Side-chain replacements in a nanobody against a DUF7417 domain-containing protein

A tryptophan near the end of the chain marked one edge of the binding site on the target, a DUF7417 domain-containing protein. From there, the site ran along a loop rich in leucine and valine to a helical surface bordered by charged residues. All structures and outcomes here were computed, not measured, and real binding may differ.

Target sequence: MSRMGELVIDMISYESGELDSDDAMDLFATLIKSGMAWTLQGDYGRTARALIDRGLIDEDGDITPLVLEVDWL

Starting nanobody: EVQVVESGGGLVQPGGSLRLSCAASGFSSSSSIYQIGWYRQAPGNQHERVAIINSRGSTDYPDSVKGRFTISRDNAKNTGYLQMNSLKSEDTAVYYCATLLLDRNLDEFDYWGQGTQVTVSS

Computed backbone of the complex, before any changes:
């Protein structure tokens, strides 16, 4: 299975709700790194932007190691 | 409903060790715990981050505990651990576990435990 074929399978799984959140994070990291996040349908771009804005993935598509600011109860 | 429960606190002498546990439950199998963190607060002080670990095993520690505390996680059990070695009196605090959960839509949710007391005194 090619790397592009693996990507398409993950996208289908994500859109059908069959992809868990760990694998969805990997999918979006890959989409951001490749630039595809910004060329696919708008839901992908909006989600990718939100992940970057929340600090979970950086602008280069690398999953950031940690969320350091958490509001205390 | 999602629950986060800490355990393992207690009284220990300076130089001693404790192992805290943080068990998370009550979330769907399509969700995952992205990050587990330990935070502490002593009376009259601001809370501080003690250790965090993400789902990939990356960790971060403040200088005050670096080299003495180790965070780990068992994803199969949805449980985090904090191994605390070379304990000092300034480590005395209530320790809280926090979890960052991502659902299948990558929406994030924070859940906190009730806290467990750690007392380091001779």
């Amino acid at each position: 299975m090619s790397r592009m074929g693996e990507l398409v399978i993950d996208m289908i799984s994500y859109e059908s709700g069959e992809l868990d959140s760990d694998d969805a994070m990997d999918l979006f990291a890959t989409l951001i790194k490749s630039g595809m996040a910004w060329t696919l349908q708008g839901d992908y771009g909006r989600t990718a932007r939100a992940l970057i804005d929340r600090g979970l993935i950086d602008e280069d598509g690398d999953i950031t190691p940690l969320v350091l600011e958490v509001d205390w109860l | 409903e999602v629950q986060v429960v800490e355990s393992g606190g207690g009284l220990v002498q300076p130089g001693g060790s404790l192992r805290l546990s943080c068990a998370a439950s009550g979330f769907s199998s399509s969700s995952s715990i992205y990050q587990i963190g330990w935070y502490r607060q002593a009376p009259g002080n601001q809370h501080e981050r003690v250790a965090i670990i993400n789902s990939r095993g990356s960790t971060d520690y403040p200088d005050s505990v670096k080299g003495r505390f180790t965070i780990s996680r068992d994803n199969a059990k949805n449980t985090g651990y904090l191994q605390m070695n070379s304990l000092k009196s300034e480590d005395t605090a209530v320790y809280y576990c926090a979890t960052l959960l991502l659902d299948r839509n990558l929406d994030e949710f924070d859940y906190w435990g009730q806290g467990t007391q750690v007392t380091v005194s001779s």

Numbering is sequential along each chain, not by an antibody scheme, and residues are the binder's unless marked as the target's. Initially, framework residues His47, Tyr96 and Trp112 surrounded target Trp72, while the three binding loops, CDR1 to CDR3, covered the target's terminal loop and helices. Each variant was compared with the parent sequence, the best design at that point.

The first variant, Q35W with R56F, was a predicted regression from the parent sequence. Gln35 in CDR1 had hydrogen-bonded to the backbone of target Val67, and Arg56 in CDR2 had formed a salt bridge with target Asp26. Bulky aromatics may have suited these polar roles poorly, but no reliable pose emerged.

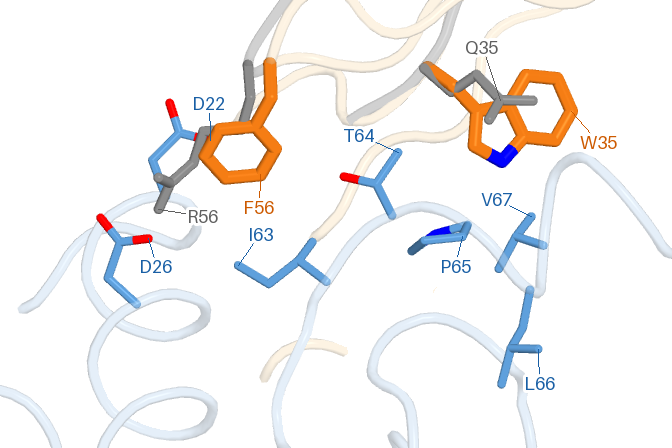
Q35W and R56F near target Asp26, Leu66 and Val67, with old side chains gray, new ones orange and target residues blue. Only one of the repeated predictions is pictured each time, with dashes for its possible hydrogen bonds; a bond that most other predictions lack is treated as absent in the text.

The R56N and L106M change was neutral for predicted binding. Leu106 in CDR3 had rested against target Ala24, Met25, Phe28 and Leu51. Neither new residue kept a steady contact, but the binder shifted, and Tyr34 met target Ser21 and Asp22, perhaps compensating.

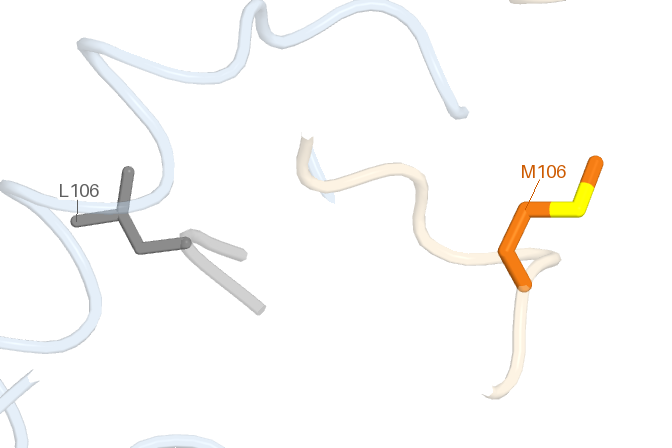
L106M, with the old binder laid onto the new pose and no target residue close enough to draw.

The modelled grip of the I52F and L102P variant loosened. Ile52 in CDR2 had touched target Leu66 and Leu68, while Leu102 in CDR3 had made a backbone hydrogen bond to target Ser21. Phenylalanine adds bulk and proline restricts the backbone, but the pose was too uncertain to implicate either.

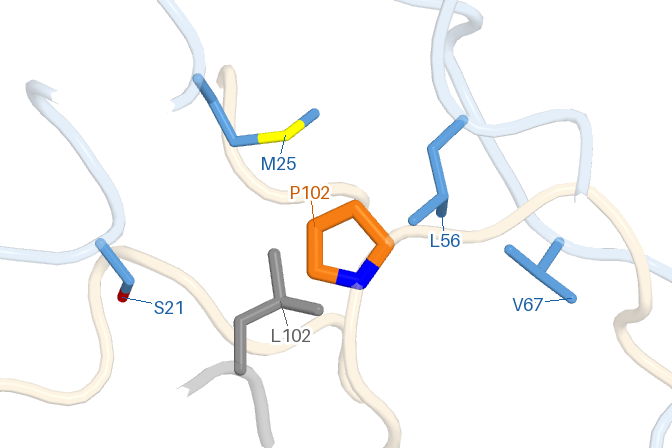
L102P laid onto the earlier design's pose, near target Ser21, Met25 and Leu56.

Think of L106E with D110L as a neutral pair for predicted binding. Glu106 left the target's hydrophobic patch, as a charged residue might, and Leu110 in CDR3 only grazed target Val70, where aspartate had packed. The binder shifted again, with new packing by Tyr34 and Gln35 possibly offsetting the losses.

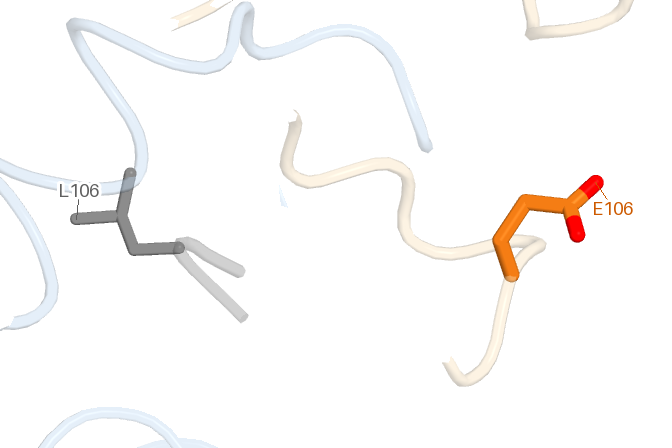
L106E, with the old binder laid onto the new pose and no target residue within drawing range.

With D103S and E108V, both in CDR3, the binder was predicted to bind far more avidly. Position 103 hardly met target Ser21 before or after, whereas Val108 settled against target Arg54 and Leu56, which glutamate had only brushed. Leu102 also reached target Leu56. Better nonpolar packing was a plausible cause, although neither replacement was tested alone. This variant became the parent sequence.

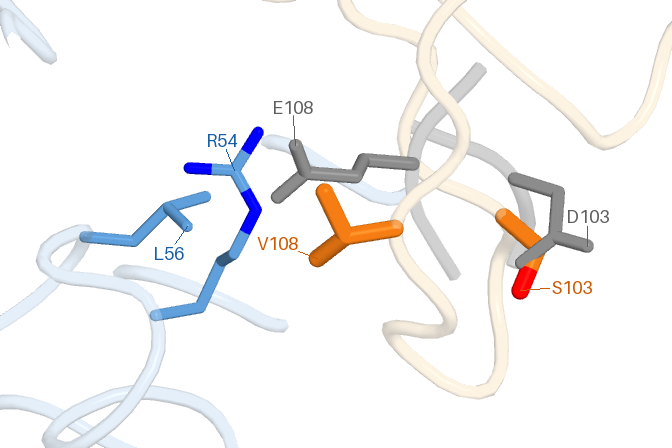
E108V and D103S, with target Arg54 and Leu56.

Next, S32M with L106F registered as a large predicted regression. Ser32 in CDR1 traded its hydrogen bond to target Ser21 for methionine packing against target Asp22. Phe106 kept most of leucine's helical contacts, but His47 and Tyr96 lost target Trp72, suggesting that added bulk disturbed the fit farther away.

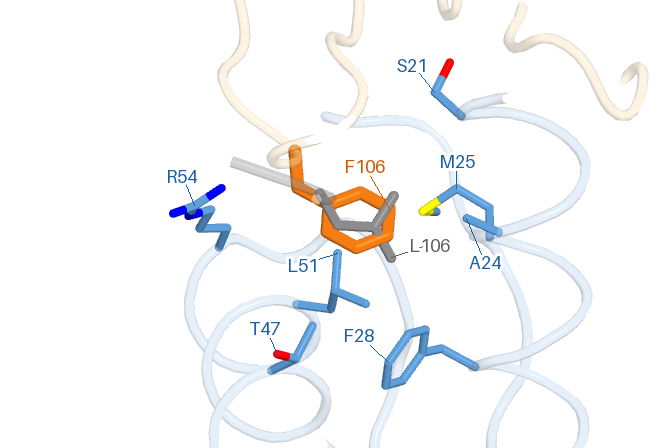
L106F among target Ala24, Met25, Phe28, Thr47 and Leu51.

The R56F and S58E change in CDR2 left predicted binding about the same. Phe56 gave up the salt bridge to target Asp26, and Glu58, like serine, only skimmed target Leu66. That salt bridge therefore appeared dispensable in this parent sequence.

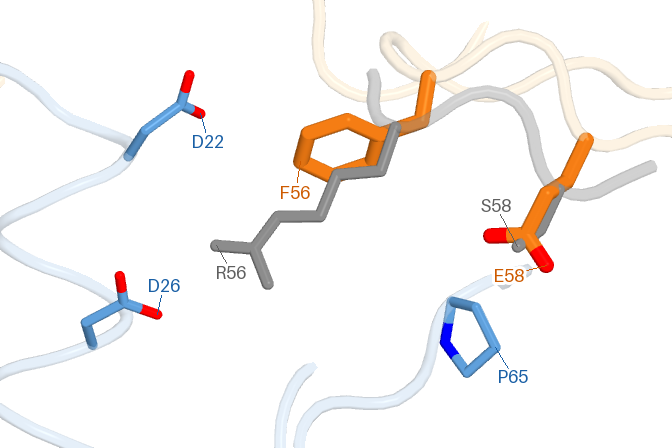
S58E and R56F, with target Asp22, Asp26 and Pro65.

The computed grip of the I53L and S58G variant neither tightened nor loosened. Both CDR2 positions had lain at the fringe of target Leu66; Leu53 made no lasting contact and Gly58 stayed marginal. There was probably little to lose.

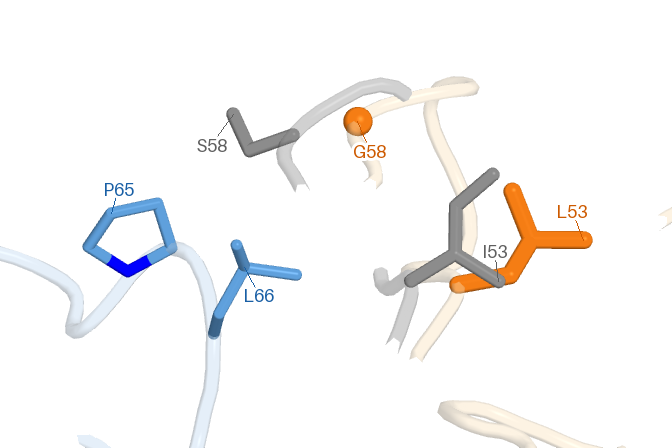
S58G and I53L, with target Pro65 and Leu66.

Think of L102N with D110Y as a large downgrade to predicted binding. Leu102 had packed against target Ser21, Met25 and Leu56, and Asp110 by now formed a salt bridge with target Arg54. Removing a hydrophobic side chain and a charge partner together could explain the drop, though the variant could not be placed reliably.

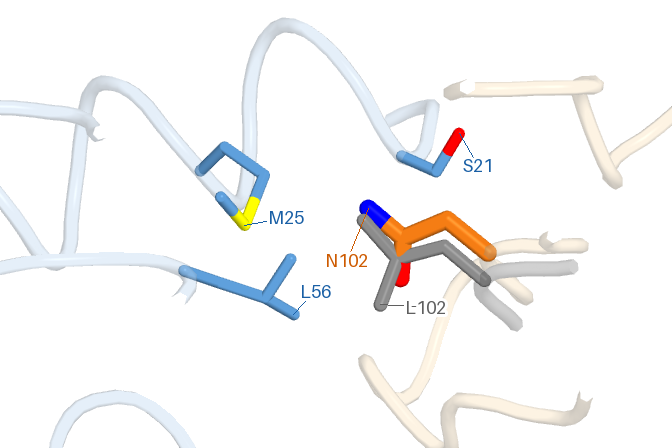
L102N, with target Ser21, Met25 and Leu56.

With Y34I and L100G, the binder was expected to bind far less avidly. Tyr34 in CDR1 had covered target Met25 and Leu56, and Leu100 in CDR3 had leaned on target Val67. Both replacements removed packing surface, a likely cost, but the resulting pose was uncertain.

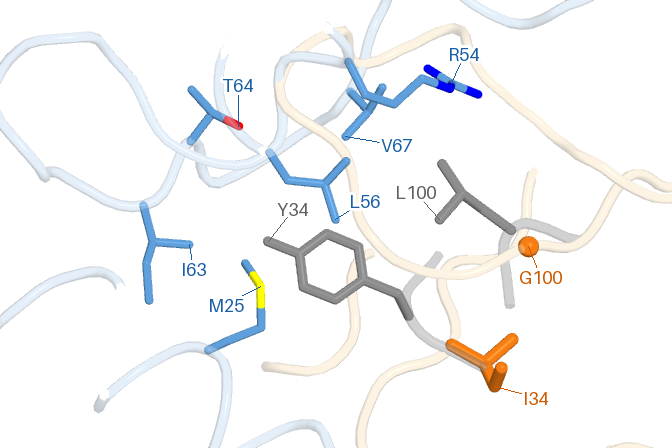
Y34I and L100G laid onto the earlier design's pose, near target Met25, Leu56 and Val67.

Pairing Y34I with R104M gave a predicted regression. Ile34 kept target Leu56 but no longer reached target Met25, perhaps because it is shorter. In CDR3, position 104 moved from target Leu19 and Asp20 to target Gly17 and Glu18. Arg56 also lost its salt bridge, so no single cause stood out.

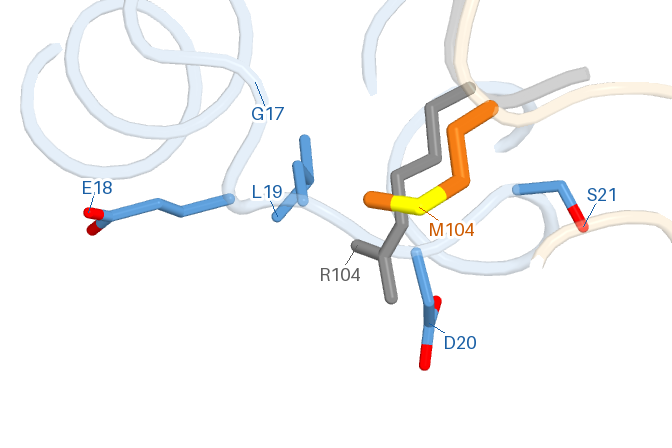
R104M beside the target stretch from Gly17 to Ser21.

The Q35I and L100W change hurt predicted binding badly. Both original residues had packed against target Val67, with Gln35 also bonding to its backbone, which an isoleucine side chain cannot do. Ile35 made only glancing contacts and Trp100 met target Leu68 instead, so releasing that valine was a plausible cause.

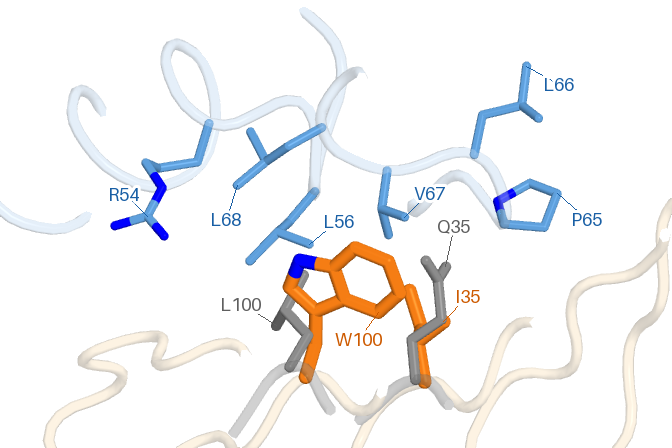
Q35I and L100W, with target Leu56, Pro65, Val67 and Leu68.

The modelled grip of the R56N and L102T variant loosened greatly. No dependable pose showed what became of the former contacts with target Asp26, Met25 and Leu56. Since Arg56 had been replaced in neutral variants, suspicion fell on Thr102, smaller and more polar than leucine.

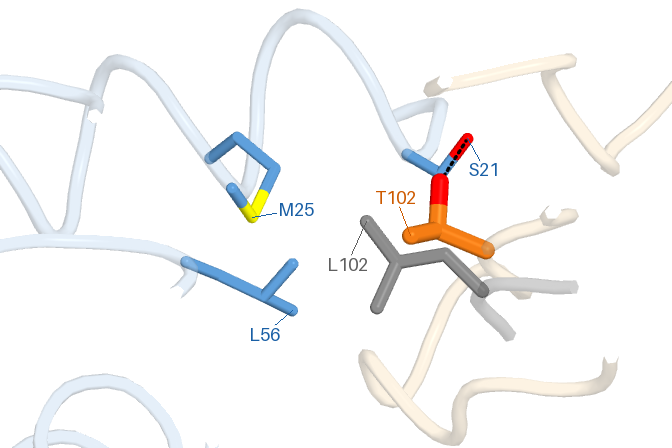
L102T, with target Ser21, Met25 and Leu56.

Think of I52A with S58Q as an upgrade to predicted binding. Ala52 only grazed target Leu66, where isoleucine had packed, and position 58 remained peripheral. Elsewhere, Gln35 gained packing against target Leu66, Arg49 bonded to the backbone of target Val67, and Asp110 met target Val70. The smaller residue may have let the target loop settle closer, though its effect was not isolated. Both replacements entered the parent sequence.

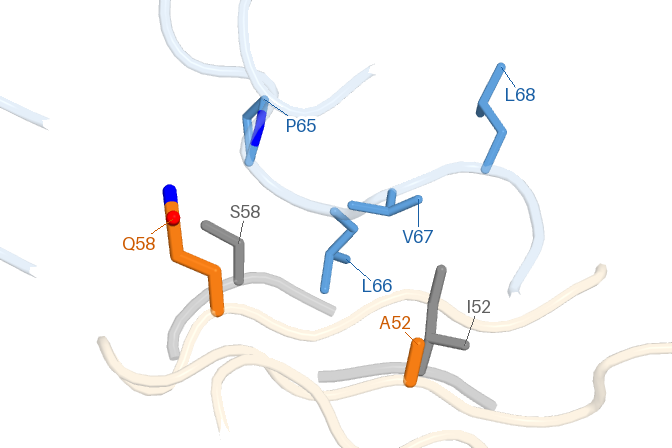
I52A and S58Q beside the target loop from Pro65 to Leu68.

With R104F and N105Q in CDR3, the binder was expected to bind much as before. Hydrogen bonds from Arg104 to target Gly17 and from Asn105 to target Tyr14 disappeared. Phe104 lay along target Leu19, Asp20 and Ser21, however, and the Ser103 backbone bonded to that serine, apparently an even exchange.

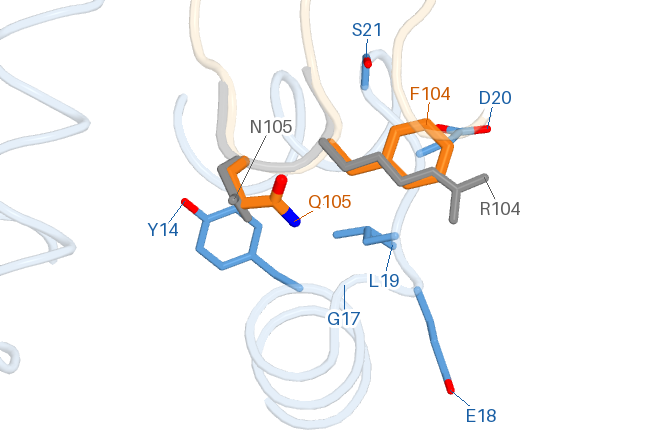
R104F and N105Q, with target Tyr14, Gly17, Leu19 and Asp20.

A52I with D107P came out as a large predicted regression. The restored isoleucine pressed against target Pro65 and Val67, and Arg49 lost its bond to the latter, consistent with crowding. Position 107 had no stable target contact either way, though proline could have reshaped CDR3.

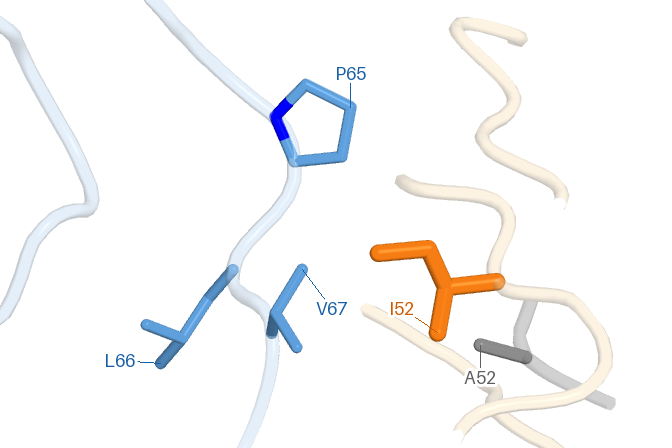
A52I, with target Pro65, Leu66 and Val67.

The Q35M and D110K change sharply hurt predicted binding. Met35 retained target Leu66 but lost the backbone hydrogen bond to target Val67. Lys110 gave up target Val70 and the salt bridge to target Arg54, which its positive charge would tend to repel. Either replacement could have contributed.

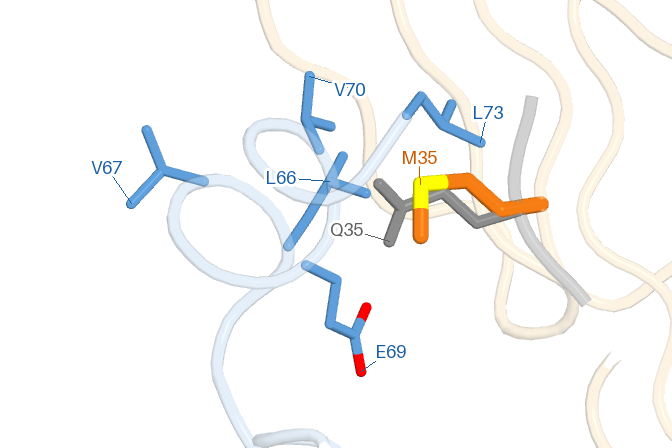
Q35M, with target Leu66, Val67 and Val70.

The computed grip of the R104H and D110E variant loosened greatly. His104 only brushed the target loop where arginine had held Gly17 and Asp20, while Glu110 preserved the salt bridge to target Arg54. Ser55 lost target Asp22 and Leu102 lost target Leu56. Because some of these losses had been tolerated before, the contacts did not fully explain the drop.

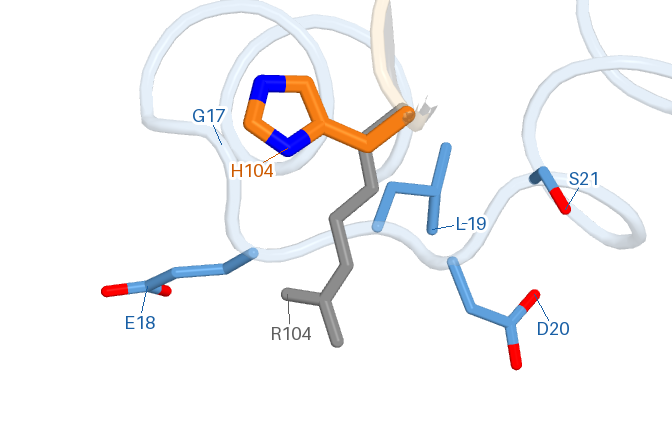
R104H beside the target stretch from Gly17 to Ser21.

The best design overall carried I52A, S58Q, D103S and E108V, and was predicted to bind far better than the start.

Final sequence: EVQVVESGGGLVQPGGSLRLSCAASGFSSSSSIYQIGWYRQAPGNQHERVAAINSRGQTDYPDSVKGRFTISRDNAKNTGYLQMNSLKSEDTAVYYCATLLLSRNLDVFDYWGQGTQVTVSS

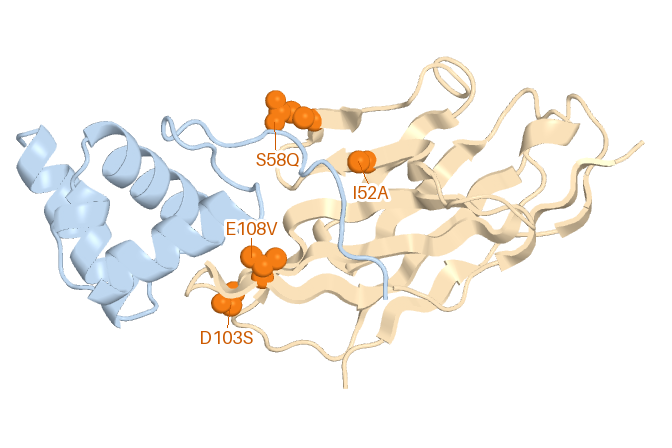
The whole final complex, with the target pale blue, the binder pale orange and side chains that differ from the start as orange spheres.

Along the target's terminal loop, the predictions favored polar side chains able to bond to its backbone, namely Gln35, Tyr39, Arg49 and Asn54, with Leu100 against target Val67 and aromatic framework residues around target Trp72. Over target Met25 and Leu56, they favored Tyr34 and Leu102. Nearby, Val108 and Asp110 offered target Arg54 nonpolar packing and an opposite charge. Leu106 covered the helical patch, although shifted poses managed without it.

The predictions also favored a small residue at position 52 and tolerated variety at 56 and 58. They disfavored variants with hydrophobic replacements at 35, a smaller residue at 34, glycine or tryptophan at 100, polar residues at 102, or proline at 102 or 107. Since every replacement came with a partner, each single-position preference remained an inference.